The target is a DUF982 domain-containing protein from Hyphomicrobiales.

Here is its sequence: MKRAIWDTPITLEDPVTGIMRTVKTVRQARSMLDRSWPAYHGSQYRRAEQICDDALKGGCDGTKARQAFIAAAVEAHFRLS

And here is our starting nanobody, numbered sequentially along the chain: QVQLVESGGGLVQAGDSLRVSCAGSGFDIRDYILGWFRQAPGKEREFVASIDTDGLEEYADSVRGRFTISRDNAESMMYLQMNSLKPEDTAVYYCAAAPRGTRGYHLPENMAYWGQGTQVTVSS

The predicted pose of the binder on its target:
Amino acid sequence: MKRAIWDTPITLEDPVTGIMRTVKTVRQARSMLDRSWPAYHGSQYRRAEQICDDALKGGCDGTKARQAFIAAAVEAHFRLS
Amino acid sequence: QVQLVESGGGLVQAGDSLRVSCAGSGFDIRDYILGWFRQAPGKEREFVASIDTDGLEEYADSVRGRFTISRDNAESMMYLQMNSLKPEDTAVYYCAAAPRGTRGYHLPENMAYWGQGTQVTVSS
């Protein structure tokens, strides 16, 4: 199964730990939503989960998933580069 | 049984680059989160970088923009490219592995397997 690769990776700084993450694909974004997200999950988080899941099933291209992931990261106070 | 073996350490000057490697055997590295940690004399082992089973890369703030982790699943290898090295990067570098799904793998106590380490020394 091929991963959808974004042309421009997203680099995020965790506001609590300072850990830097580079996200290049929808699957990597989905992994971060599952394993590296704050405990509270707002509306943008829930939307990003849905759109990333849909993109992984081939329901939409990775551009919509990328945009949804960015909105969730902003909601969660990650610093984007 | 899982074995991890580091190589490529050495003595370099500040500003130089160095690439360290980690060879895995006895397991399929595709099922593991892989990481690099380091320990300087008199300090505790600290997180440097990790790459998970989906290729998500994570870096300590102290190495951001200078170090790049990668994995080659077909060759059972992990690499750390270290650019713009500083004397503060002097340490023994350890590769480590944790099973898929492990949380908190930037903490040494949550890694399952360790290599024996390779020395990197950066002189000014």

Nobody has measured binding here; every structure and outcome comes from a computational prediction.

We begin by swapping the binder's Pro99 to Arg, in CDR3, where the proline has no lasting contact with the target. We'd expect this variant to bind on par with the parent, meaning our best design so far. The arginine finds no steady partner either. Only an improvement replaces the parent, so we keep the starting design.

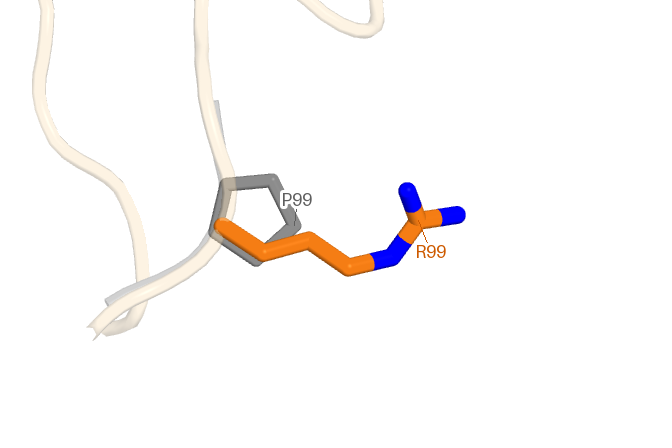
Pro99 to Arg, with the old side chain gray and the new one orange; target residues, blue in other close-ups, are too distant to appear. Here and below, any dashes link polar atoms that lie close in one sampled model; the discussion ignores those that don't recur across predictions.

Round two moves to CDR2, with Gly55 to Tyr and Glu58 to Asn. The glycine's backbone hydrogen-bonds to target Gln28, while the glutamate rests against target Ile19 and Arg21, forming a salt bridge with the arginine. Here the pair sharply lowers predicted binding. No reliable bound arrangement emerges, and we can't separate added bulk from lost charge.

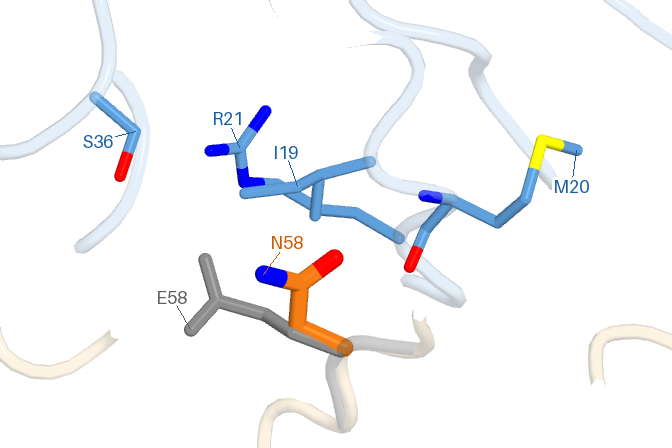
Glu58 to Asn, overlaid on the parent's pose, with target Ile19, Met20 and Arg21.

Next comes Arg103 to Gln, in CDR3, where the arginine hydrogen-bonds to the backbone of target Asp34. Placed in the parent, this swap leaves predicted binding about where it was. Glutamine only grazes target Arg35, suggesting that the hydrogen bond is dispensable.

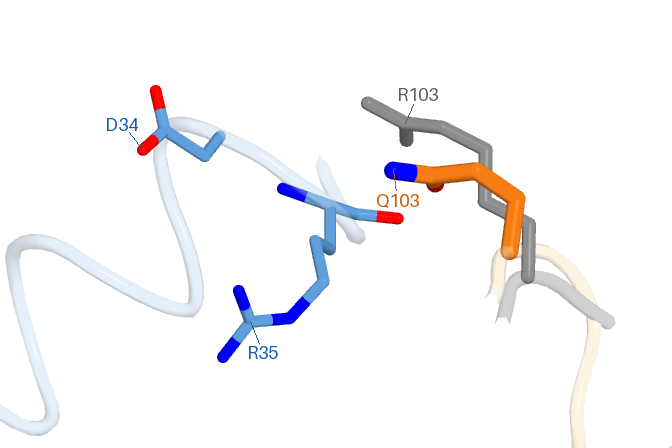
Arg103 to Gln beside target Asp34 and Arg35.

Round four combines Gly55 to Leu with Leu56 to Tyr. The glycine bonds to target Gln28, and its CDR2 neighbour nestles against target Val23, Gln28 and Met32. Computed affinity decreases steeply from the parent's. The binder can't be placed with confidence, perhaps because two larger side chains crowd this spot.

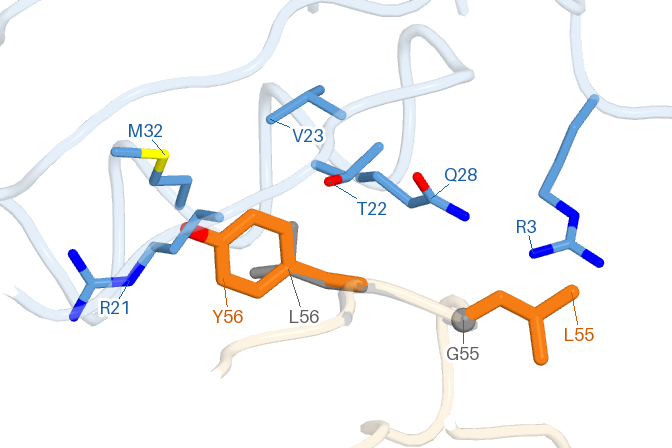
Gly55 to Leu and Leu56 to Tyr, overlaid on the parent's pose, near target Val23, Gln28 and Met32.

Now take Leu56 to Asn with Tyr59 to Asp, also in CDR2. The leucine covers that same patch, and the tyrosine shares a backbone-to-backbone hydrogen bond with target Met20. The pair is predicted to be highly detrimental to binding. We get no trustworthy complex; losing nonpolar surface is a plausible cause, but either swap could be responsible.

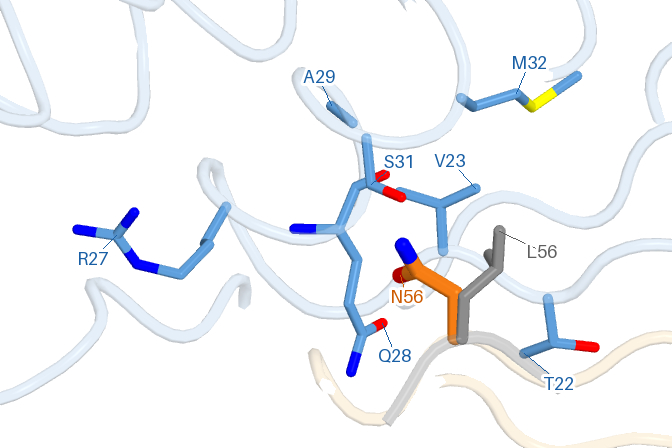
Leu56 to Asn, overlaid on the parent's pose, among target Val23, Gln28 and Met32.

Round six is Leu56 to Gln alone, again at the contact with target Val23, Gln28 and Met32. From what the model says, this likely diminishes binding greatly. The binder's placement becomes uncertain. Valine and methionine are greasy, so a polar amide is probably a poor cover for them.

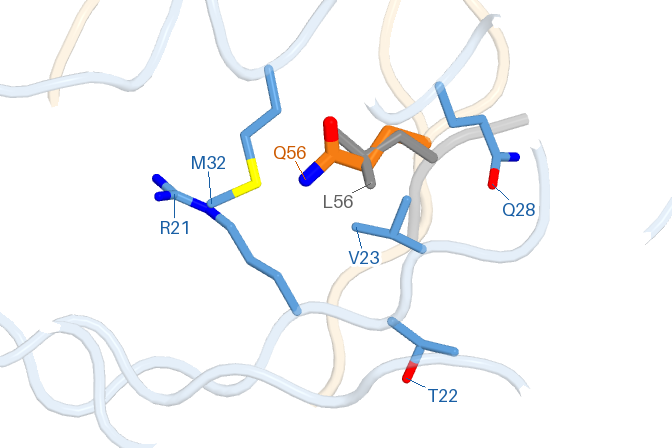
Leu56 to Gln with target Val23, Gln28 and Met32.

Back in CDR3, we swap Gly101 to Glu, where the glycine just brushes target Arg35. We'd expect binding much stronger than the parent's, and this becomes the new parent. Glutamate still only brushes that arginine, while the binder's framework Phe47 gains contact with target Ile19. Opposite charges may help, but the contacts don't fully explain so large a gain.

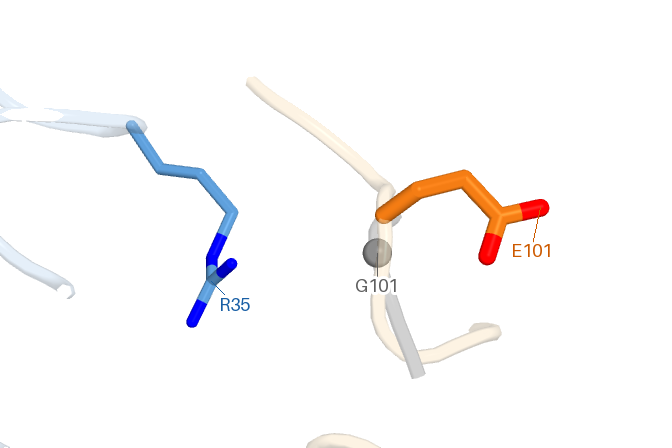
Gly101 to Glu near target Arg35.

Round eight pairs Asp52 to Glu with Leu56 to Gln. In this parent, the CDR2 aspartate hydrogen-bonds to target Ser31 and forms a salt bridge with target Arg35, while the leucine occupies its usual patch. Here the swaps greatly lower modelled binding, leaving no convincing complex. The glutamine was damaging by itself, so we learn little about position 52.

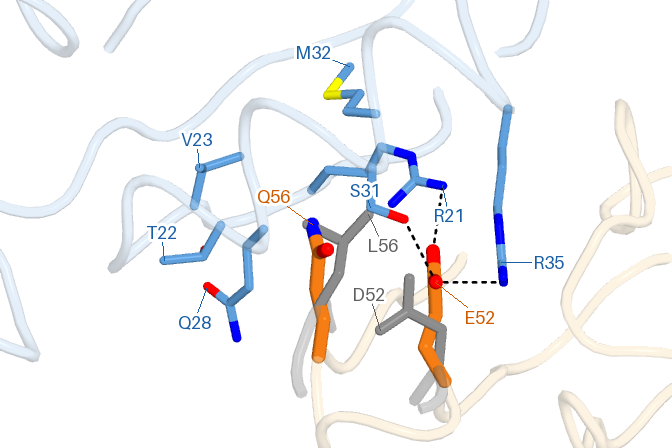
Asp52 to Glu and Leu56 to Gln, with target Val23, Ser31, Met32 and Arg35.

Next are Glu57 to Tyr and Glu58 to Trp. These CDR2 glutamates form salt bridges with target Lys24 and Arg21, respectively, and the first also pairs its backbone with that of target Thr22. Placed in the parent, the swaps shift predicted binding very unfavorably. No dependable pose appears, plausibly because bulky neutral rings replace two acids facing positive charges.

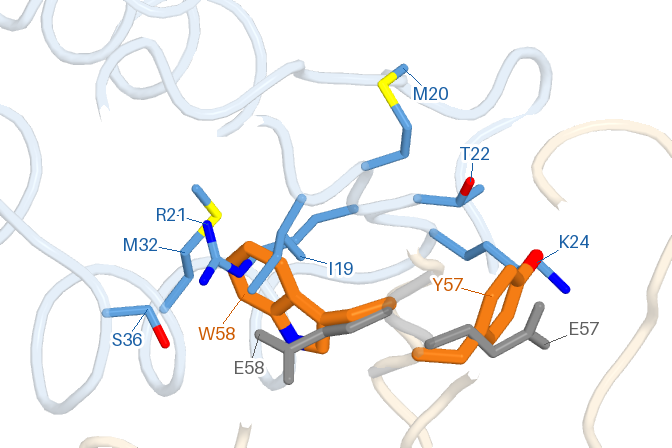
Glu57 to Tyr and Glu58 to Trp, overlaid on the parent's pose, with target Arg21, Thr22 and Lys24.

Round ten brings Gly55 to Tyr and Leu56 to Asn, changing the residues that meet target Gln28 and the adjoining nonpolar patch. With the parent as reference, computed affinity decreases greatly. The docking is unresolved, which fits a need for leucine, though the tyrosine may contribute.

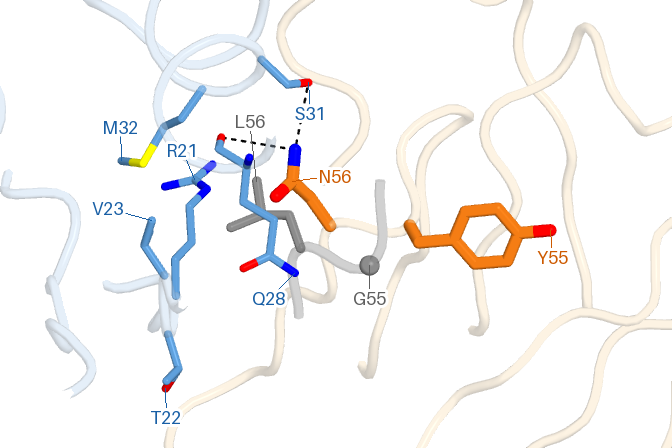
Gly55 to Tyr and Leu56 to Asn beside target Val23, Gln28 and Met32.

Now consider Gly55 to Glu with Glu101 to Asp. The old residues offer a backbone bond to target Gln28 and a glancing contact with target Arg35, respectively. The pair is predicted to be roughly neutral for binding, so the parent stays. Each new residue only skims its partner, and binder Glu57 loses its backbone bond to target Thr22. Apparently glycine isn't indispensable at 55, at least in this combination.

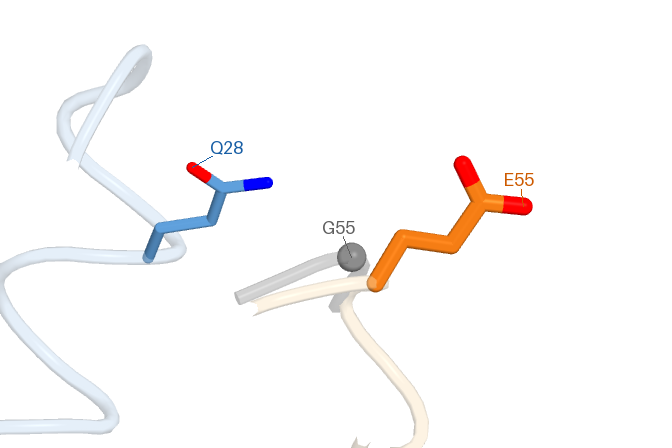
Gly55 to Glu next to target Gln28.

Round twelve swaps Glu57 to Asp and Glu58 to Gln, at the salt bridges to target Lys24 and Arg21. From what the model says, this likely has little effect on binding, and we keep the parent. Aspartate loses both the bridge and the backbone bond, only grazing target Met20 through Thr22. Glutamine still lies against target Ile19 and Arg21, hydrogen-bonding to the latter, and binder His106 picks up target Thr17. Those contacts may offset the losses.

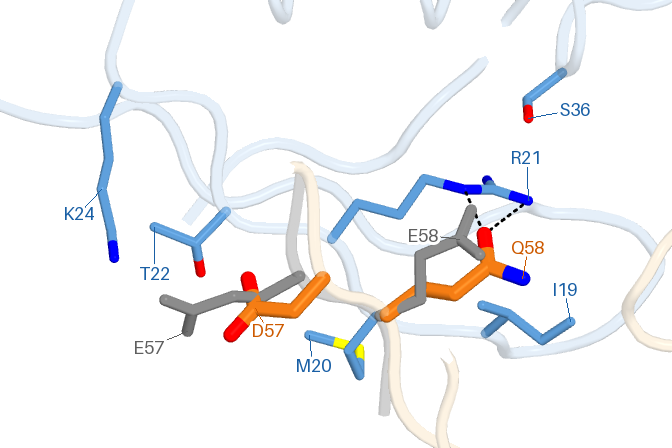
Glu57 to Asp and Glu58 to Gln, with target Ile19, Arg21, Thr22 and Lys24.

Then we have Glu57 to Ser with Arg103 to Lys. The glutamate engages target Thr22 and Lys24, and the arginine bonds to target Asp34. For this variant, we'd expect binding far weaker than the parent's. Serine keeps the backbone bond without the salt bridge, lysine only skims target Asp34 and Arg35, and binder Glu58 gains a hydrogen bond to target Ser36. The missing negative charge is a suspect, though neither swap is isolated.

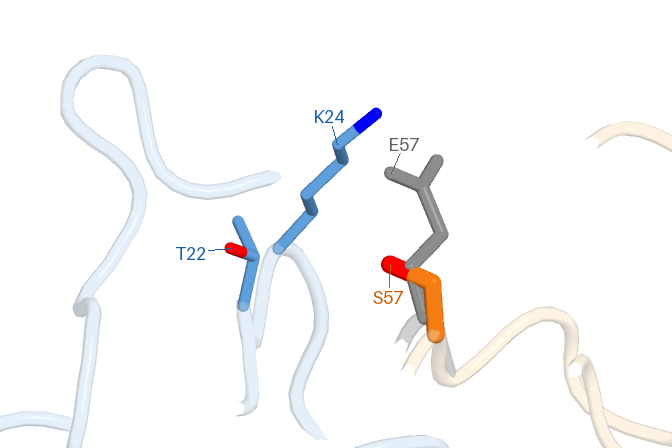
Glu57 to Ser beside target Thr22 and Lys24.

Round fourteen is Glu58 to Trp alone, replacing the acid that lies against target Ile19 and Arg21. Here the swap sharply lowers predicted binding, and no reliable complex results. Since uncharged glutamine was tolerated in a pair, size seems a likelier problem than lost charge.

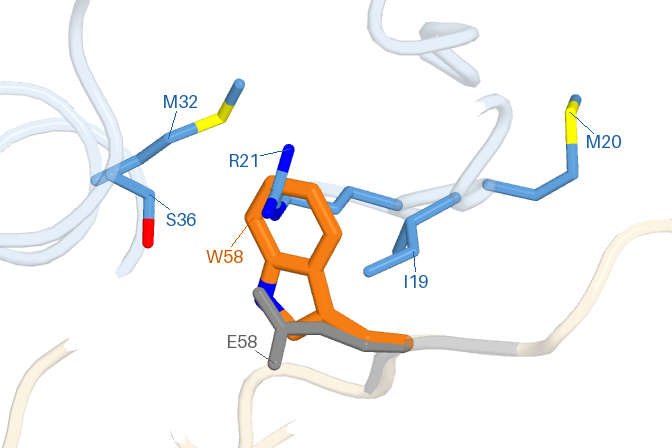
Glu58 to Trp, overlaid on the parent's pose, near target Ile19, Arg21 and Ser36.

Next door, Glu57 to His changes the partner of target Thr22 and Lys24. Placed in the parent, it shifts modelled binding very unfavorably. Histidine loses both bonds and makes only faint contact with target Met20 through Thr22, although binder Leu56 now reaches target Arg21 and binder Tyr105 reaches target Arg35. Aspartate lost those bonds too, yet its variant held up, so negative charge here may matter even without a direct bridge.

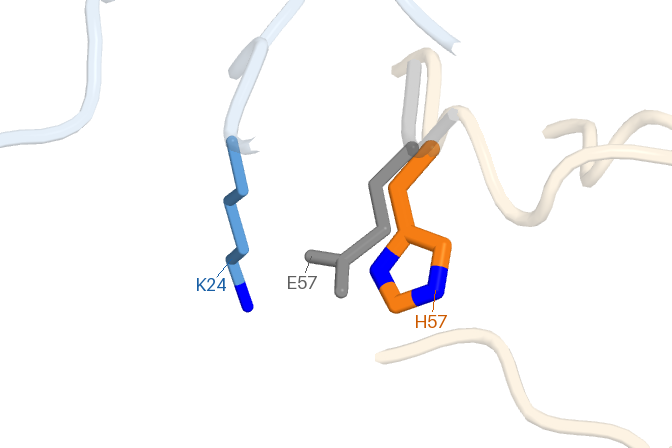
Glu57 to His near target Lys24.

Round sixteen takes Leu56 to Phe, where the leucine sits against target Val23, Gln28 and Met32. Computed affinity decreases steeply relative to the parent, and the binder has no settled placement. Being hydrophobic is apparently not enough; the patch probably needs leucine's size and shape too.

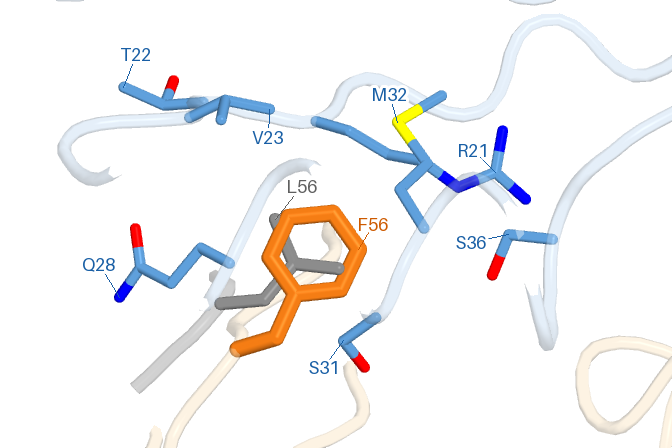
Leu56 to Phe among target Val23, Gln28 and Met32.

Now Arg103 to Tyr revisits the hydrogen bond to the backbone of target Asp34. This swap is predicted to be very detrimental to binding. We have no dependable contacts to inspect, but glutamine gave up that bond without apparent cost, so the rigid ring may be hard to accommodate.

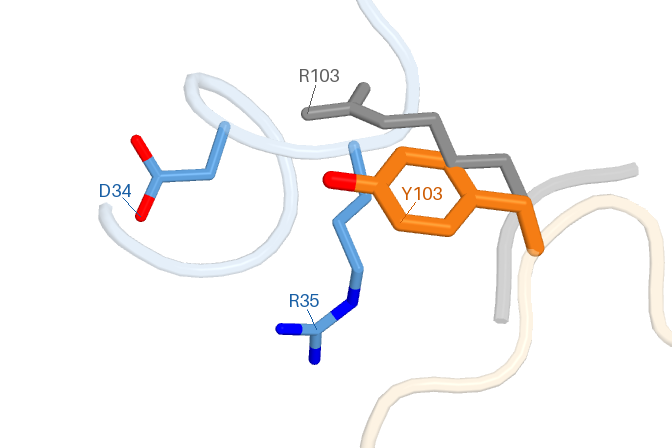
Arg103 to Tyr with target Asp34 and Arg35.

Round eighteen combines Glu58 to Ser with His106 to Tyr, the latter in CDR3. Both old residues touch target Ile19, and the glutamate also bridges to target Arg21. From what the model says, the pair likely enhances binding, and it becomes the parent. Serine hydrogen-bonds to target Arg21, tyrosine lies across target Thr17 and Ile19, and binder Leu56 adds contact with that arginine. A compact polar group and a broader ring may fit better, but we can't credit either alone.

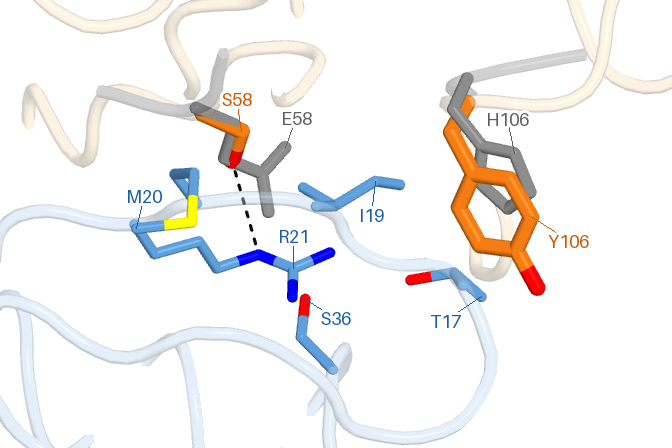
Glu58 to Ser and His106 to Tyr, with target Thr17, Ile19 and Arg21.

Next come Arg103 to Glu and Tyr106 to Arg. The arginine now leans on target Arg35 as well as bonding to target Asp34, and the tyrosine covers target Thr17 and Ile19. We'd expect binding far weaker than the parent's. No credible pose emerges; repulsion from the target's aspartate or loss of aromatic packing could each contribute.

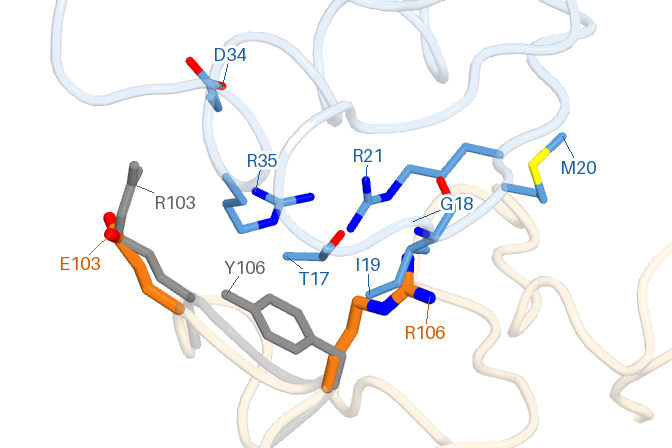
Arg103 to Glu and Tyr106 to Arg, overlaid on the parent's pose, with target Thr17, Ile19, Asp34 and Arg35.

Our best design, then, comes from round eighteen. It carries Glu58 to Ser, Gly101 to Glu and His106 to Tyr, has a confidently modelled interface, and is predicted to bind far better than the start.

Its sequence is: QVQLVESGGGLVQAGDSLRVSCAGSGFDIRDYILGWFRQAPGKEREFVASIDTDGLESYADSVRGRFTISRDNAESMMYLQMNSLKPEDTAVYYCAAAPRETRGYYLPENMAYWGQGTQVTVSS

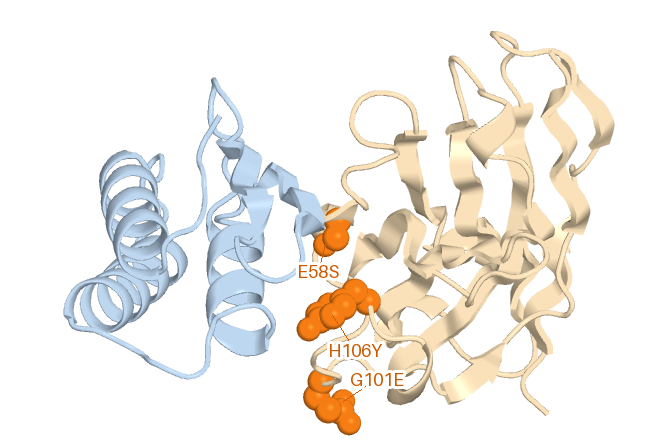
The whole final complex, with the target pale blue, the binder pale orange and the side chains changed from the start as orange spheres.

So what does this target want? The predictions favor an interface built around the binder's CDR2. Leu56 covers the target's nonpolar patch, the backbones at 57 and 59 pair with target Thr22 and Met20, and binder Asp52 and Asp54 engage the target helix at Ser31 and Arg35. They favor an acid at 57, near target Lys24, and a polar side chain at 58 that can bond to target Arg21. In CDR3, they favor an acid at 101, near target Arg35, and, together with serine at 58, a tyrosine at 106 over target Thr17 and Ile19.

The same predictions argue against polar or aromatic replacements at 56, losing the charge at 57, tryptophan at 58 and tyrosine at 103. Bulky hydrophobic residues at 55 also look risky, though we only see them alongside other swaps.